Client: The target is a 2Fe-2S ferredoxin from Alphaproteobacteria, a small electron carrier.

Its sequence is: MPKITFALPDGKERTCSANEGLSLMEVALQNALPGIIAECNGSAACATCHVIVEDALAAMLDPISEHENDMLEFTAAARQPGSRLSCQIRVDDRLDGAIVRIPAEA

My starting minibinder is: SMELLRFLRRQGLSPEELVDLDMRLLHTALGGDVSRRSYREIERLLRRMSREDLIIHSVAAVDIIRNGRRAGKSPQRIMDRIIGLAEFMLAQ

The two are predicted to dock like this:
Amino acid sequence: MPKITFALPDGKERTCSANEGLSLMEVALQNALPGIIAECNGSAACATCHVIVEDALAAMLDPISEHENDMLEFTAAARQPGSRLSCQIRVDDRLDGAIVRIPAEA
Amino acid sequence: SMELLRFLRRQGLSPEELVDLDMRLLHTALGGDVSRRSYREIERLLRRMSREDLIIHSVAAVDIIRNGRRAGKSPQRIMDRIIGLAEFMLAQ
């Protein structure tokens, strides 16, 4: 079972065991992590599940869709390198040991 | 916001009433700096949506307007994203 570490808006970290097939958003919600709102429940119709992934992880993920890319310009916390919608990232073994940041709102 | 989502779900508005509400929101928020073609297009897309999808789109549109303004996006760019969201939702 992959272990994923979330860097929280308050500067603390939480390491979560994540079932394969879940999205990163679902893992965050199951662990009651702050900063993930999921207004659209992972349909990608909103940008309330914004996270920052490190370059190494970004390189392993599937290419970002045009829709997700466009939605990321309208997140509450400003888009930065590595910004993704966590509902669009599925857990598999490649994510074991990953660090994912939940941005603080500006 | 989740509060707006819950509020709209309680109101019992018809799809037509929701479309009318959304068009008023868009005109009020974005005004005349958005092309008339864009207003016709978003209305056409919204009329194809289910009641539940209309509610989700309305909540997302409020966020897109707020966040777009904070990021310095033009009214037309904000409308383009709102249209793109409607297209995405209808393609699902």

Where does it sit?

Consultant: The site spans target loop residues from I37 to T48, a helix bearing H67, D70, M71, E73 and F74, and the adjoining T75 and A76. The binder meets it mainly through helices 4 and 5, plus its N-terminus. All structures and outcomes here are computed predictions, not laboratory measurements.

Client: Weaker or stronger: the binder with N to L at position 67?

Consultant: Much weaker, by prediction. N67, on binder helix 4, hydrogen-bonds to the backbone of target F74 and rests against F74, T75 and A76. Leucine's side chain cannot make that bond and also loses T75, which may explain the drop despite new contacts elsewhere. The starting design remains the parent sequence, the one we build on.

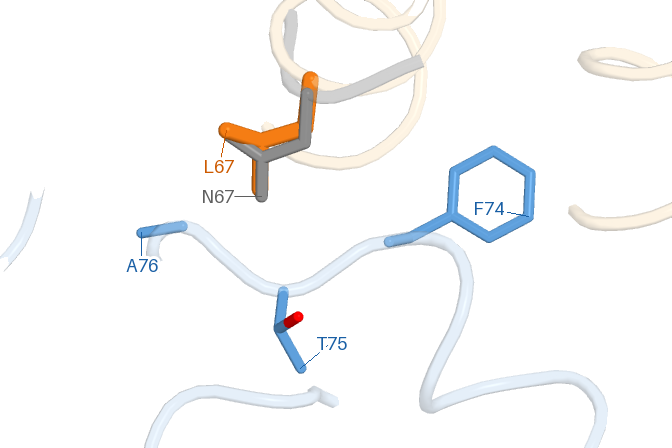
N to L at position 67 beside target F74, T75 and A76, with the old side chain gray, the new one orange and target residues blue. Throughout, dashed lines are the polar contacts of just the one model drawn; the text follows the consensus of the predictions, so the two can differ.

Client: Is binding preserved with S to R at position 1, D to L at 63, N to Q at 67 and K to L at 73?

Consultant: No, predicted binding is greatly reduced. In the parent sequence, S1 makes a backbone hydrogen bond with target E39, D63 lies near that same acid, N67 bonds to target F74, and K73 forms a salt bridge with target E73. The variant cannot be placed reliably, so no single substitution can be blamed.

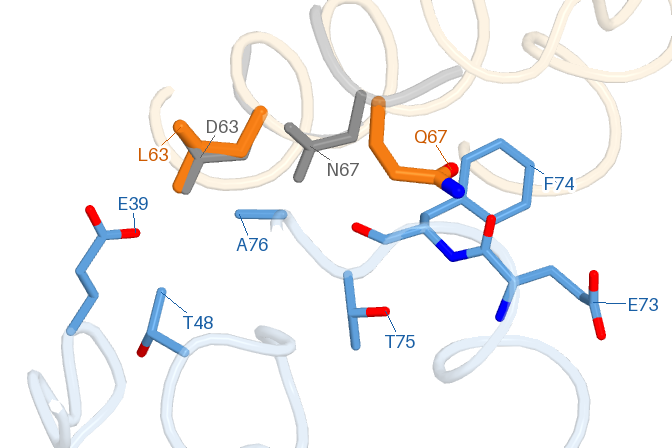
N to Q at position 67 and D to L at 63, laid onto the parent's pose near target E39, F74 and T75.

Client: True or false: G to F at position 68 with R to Y at 77 binds about as well as the parent sequence.

Consultant: False; it is predicted to bind far worse. Binder G68 on helix 4 grazes target F74, and R77 on helix 5 leans on it. Two added rings might crowd that spot, but there is no dependable pose to confirm this.

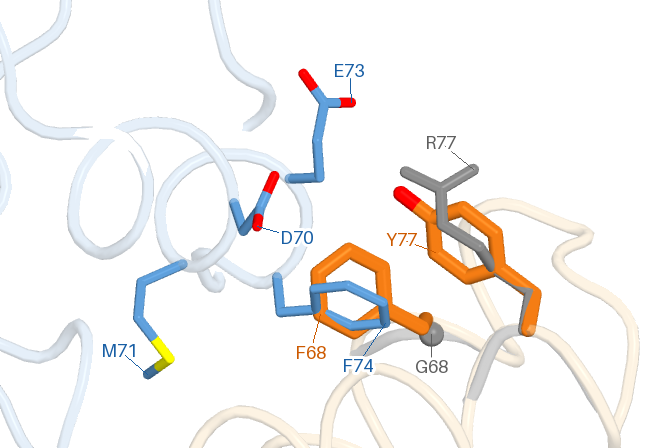
G to F at position 68 and R to Y at 77, laid onto the parent's pose near target D70, M71, E73 and F74.

Client: Does A to S at position 60 gain or lose affinity?

Consultant: It gains predicted affinity. The alanine on helix 4 only brushes target A45, whereas serine hydrogen-bonds to its backbone. A hydroxyl seems to satisfy this loop while adding little bulk. This design becomes the parent sequence.

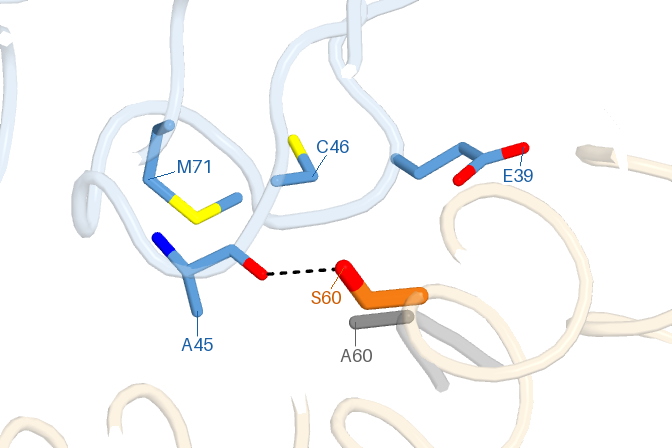
A to S at position 60, with target E39, A45, C46 and M71.

Client: How would you classify binding after N to V at position 67 and L to N at 85: increased, decreased or unchanged?

Consultant: Increased, in the prediction. On helix 5, L85 simply touches target A45; asparagine adds a hydrogen bond to its backbone and reaches target M71. Binder V67 still touches target F74 and T75 but gives up the backbone bond and A76. Position 85 plausibly drives the gain, though this design cannot separate the two. Both substitutions carry forward.

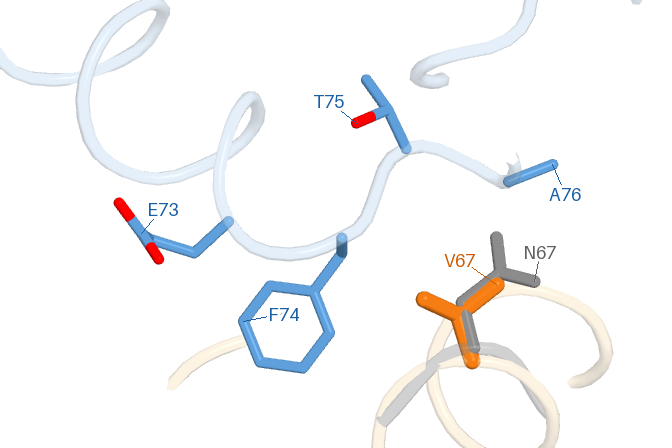
N to V at position 67, with target E73, F74, T75 and A76.

Client: Is the binder weaker or stronger with R to I at position 81?

Consultant: Far weaker, as modelled. R81 on helix 5 lies along target D70, M71 and F74 and pairs its charge with D70. Isoleucine loses the salt bridge and M71, and a new hydrogen bond from binder N85 to target H67 apparently cannot compensate.

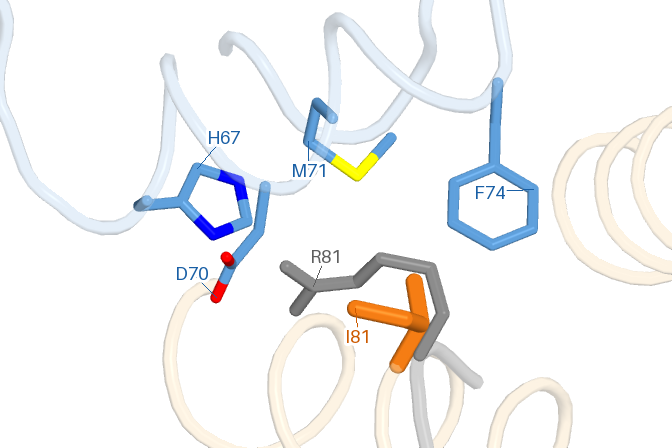
R to I at position 81, with target H67, D70, M71 and F74.

Client: Does binding hold with T to R at position 28, E to R at 41, V to N at 67 and I to L at 78?

Consultant: It is predicted to hold and improve. Binder N67 recovers target A76 and the bond to the F74 backbone. On helix 5, L78 settles against F74, which isoleucine hardly reaches. Positions 28 and 41, on binder helices 2 and 3, have no lasting target contact before or after. A closer fit around F74 is a likely reason, but no substitution is isolated. All four join the parent sequence.

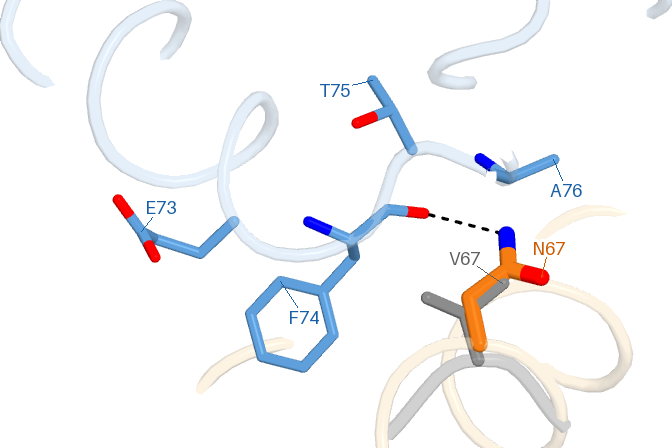
V to N at position 67, with target E73, F74, T75 and A76.

Client: Suppose I claim that V to H at position 59, D to Y at 63, I to Y at 64 and R to L at 81 leave binding about equal. True or false?

Consultant: False; expected binding is far worse, and the pose is uncertain. On the parent's helix 4, V59 and D63 sit by target E39, and I64 touches target F74. Larger rings may not fit there, and leucine cannot reproduce R81's polar bonds to target D70 and H67.

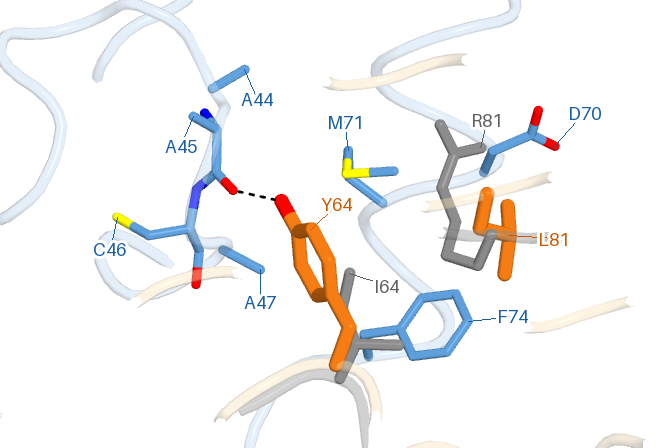
R to L at position 81 and I to Y at 64, with target A45, D70, M71 and F74.

Client: Is affinity gained or lost with V to A at position 59, L to I at 78, R to V at 81 and N to L at 85?

Consultant: Much is lost, by prediction. Binder A59 and I78 scarcely reach target E39 and F74, respectively. V81 retains only F74, and L85 lacks the bond to the target's A45 backbone. Binder R77 leaves F74 and takes over the salt bridge to target D70, which seems too little to offset the combined losses.

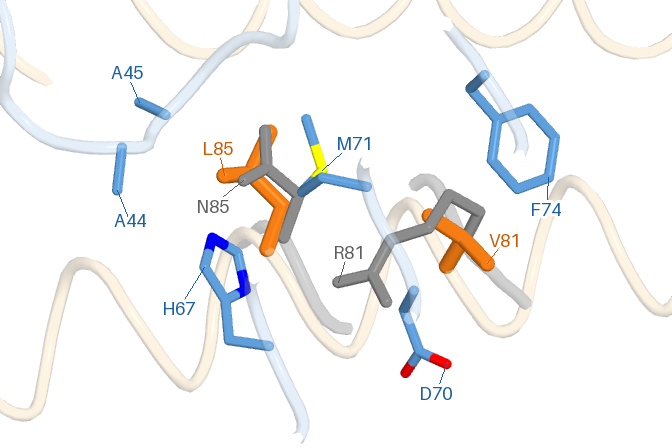
R to V at position 81 and N to L at 85, with target A45, H67, D70, M71 and F74.

Client: Increased, decreased or unchanged: binding with N to Y at position 85?

Consultant: Sharply decreased in the prediction, with no trustworthy placement. Binder N85 fits against target A45 and M71 while bonding to the A45 backbone. Tyrosine is probably too large to do the same.

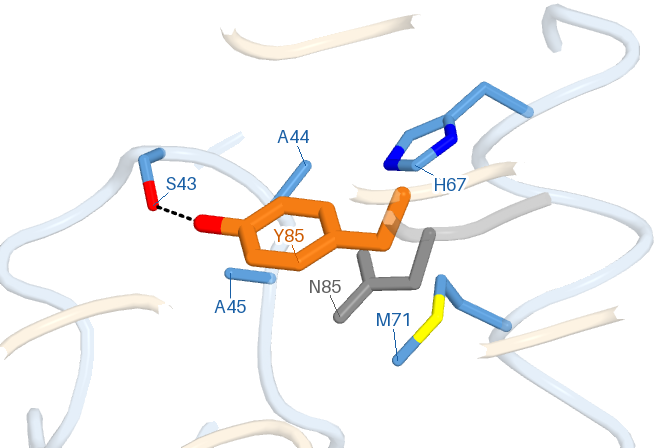
N to Y at position 85, with target A44, A45, H67 and M71.

Client: Weaker or stronger with I to L at position 56 and F to R at 88?

Consultant: Much weaker, as computed. In the parent sequence, I56 on helix 4 touches target C40, and F88 on helix 5 covers target A44 and H67. Reshaping one nonpolar contact and charging the other could each hurt, but the modelled complex is too uncertain to say.

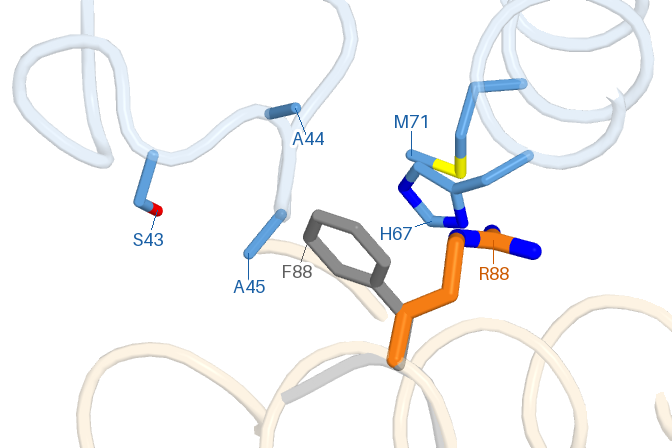
F to R at position 88, laid onto the parent's pose near target S43, A44, A45 and H67.

Client: Is binding preserved with M to V at position 2, I to V at 56, N to W at 67 and F to N at 88?

Consultant: No, it is predicted to fall steeply. Binder W67 loses target F74, backbone bond included. N88 trades contact with target A44 for hydrogen bonds to target H67 and the S43 backbone. Binder V2 still touches target I37, and V56 target C40. Further hydrogen bonds appear, but the lost packing may outweigh them.

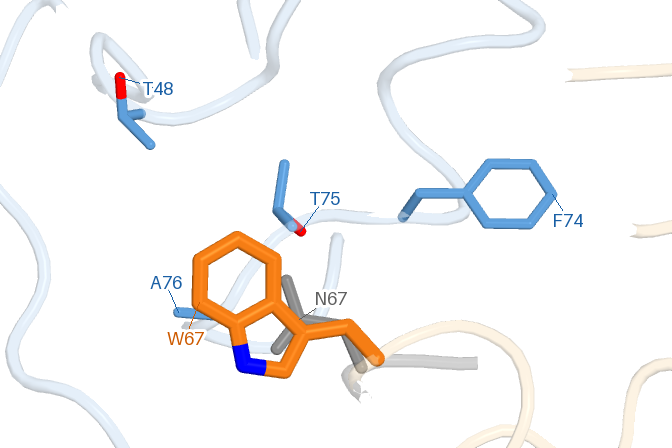
N to W at position 67, with target T48, F74, T75 and A76.

Client: True or false: F to H at position 88 binds about as well as the parent sequence.

Consultant: False; it is predicted to bind worse. Histidine keeps target A44 and H67, adds A45 and bonds to the S43 backbone, so the contacts don't explain the decline. Perhaps this patch prefers a less polar ring.

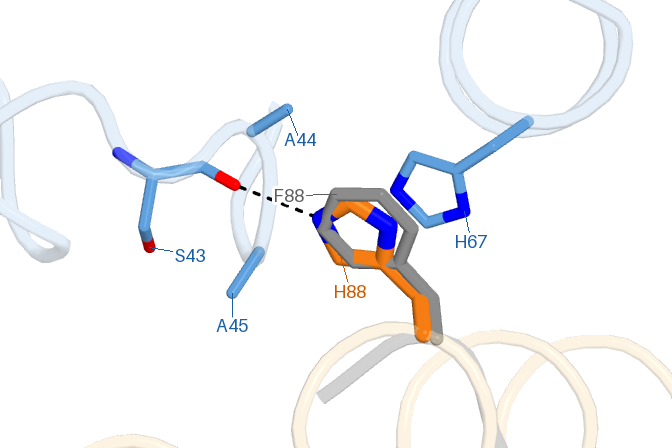
F to H at position 88, with target S43, A44, A45 and H67.

Client: Does M to H at position 2 gain or lose affinity?

Consultant: It loses modelled affinity. M2, on binder helix 1, lies against target I37 and E39, while histidine only skims them. A flexible nonpolar chain probably follows that surface better.

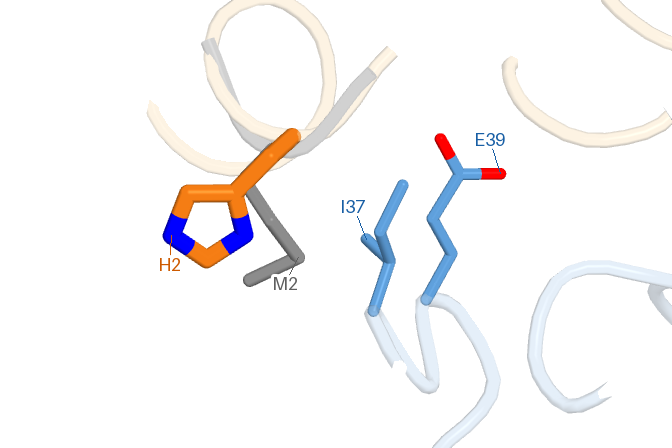
M to H at position 2, with target I37 and E39.

Client: How do you classify the effect of R to F at position 81?

Consultant: Predicted binding is decreased. The ring keeps target D70, M71 and F74 but loses arginine's salt bridge and its bond to target H67, which binder N85 picks up. Binder K73 also loses its salt bridge to target E73, and N67 its contact with target T75 and A76. As with isoleucine, packing alone seems insufficient.

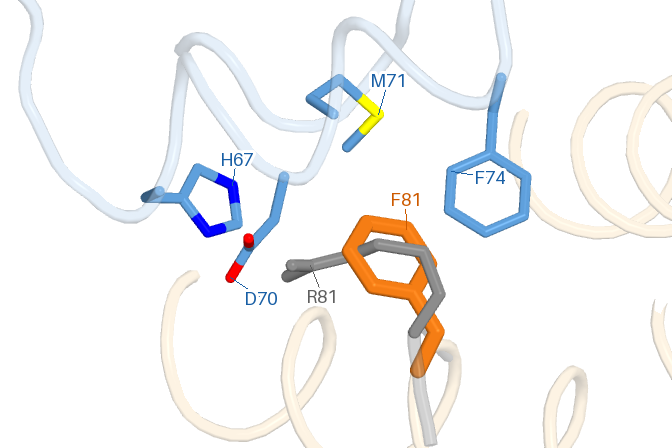
R to F at position 81, with target H67, D70, M71 and F74.

Client: Weaker or stronger with S to N at position 60 and R to K at 77?

Consultant: Far weaker, by prediction. Binder N60 keeps the bond to target A45 and adds contact with C46, but K77 nearly lets go of target F74. Binder R81 loses its bond to target H67, and N85 its contact with target M71. Either substitution might be shifting helix 5.

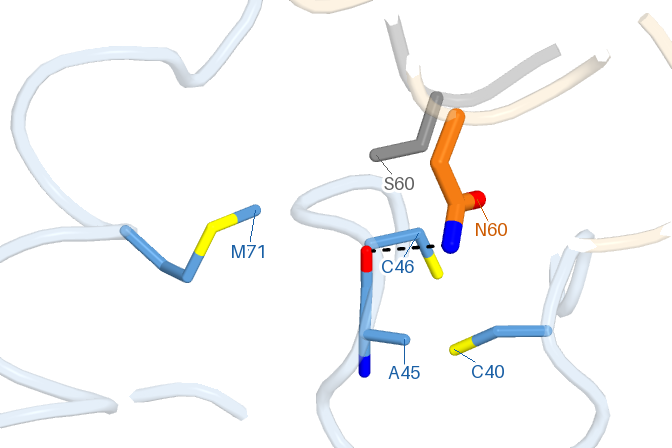
S to N at position 60, with target C40, A45, C46 and M71.

Client: Which design comes out best overall?

Consultant: The one with T to R at position 28, E to R at 41, A to S at 60, I to L at 78 and L to N at 85, with N67 restored. It is predicted to bind far better than the start, with a confidently modelled interface.

Its sequence is: SMELLRFLRRQGLSPEELVDLDMRLLHRALGGDVSRRSYRRIERLLRRMSREDLIIHSVSAVDIIRNGRRAGKSPQRLMDRIIGNAEFMLAQ

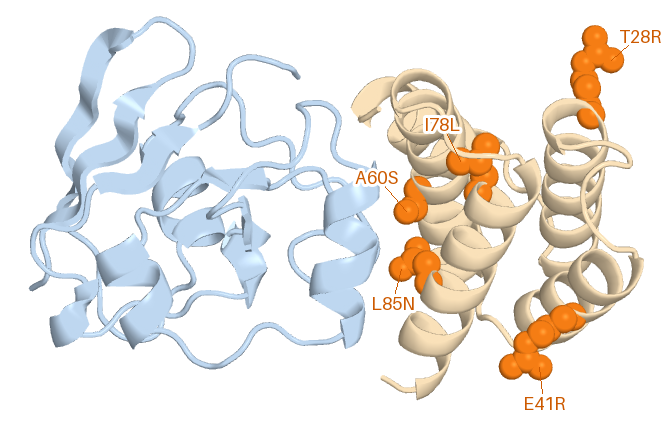
The final complex, with the target pale blue, the binder pale orange and side chains that differ from the start as orange spheres.

Client: So what does this target want from a binder?

Consultant: The predictions favor compact polar side chains, S60 and N85, that hydrogen-bond to the target's A45 backbone. They favor surrounding target F74 with binder I64, K73, R77 and L78, with N67 bonding to its backbone, although valine at 67 appears in one improved design. Arginine suits position 81, combining packing with polar bonds to target D70 and H67. Nonpolar M2 and F88 are preferred against target I37 and A44, respectively.

They disfavor hydrophobic replacements at 81, leucine at 67, a bulky ring at 85, and histidine at 2 or 88. Extra hydrogen bonds alone do not ensure better predicted binding, particularly where they replace nonpolar packing.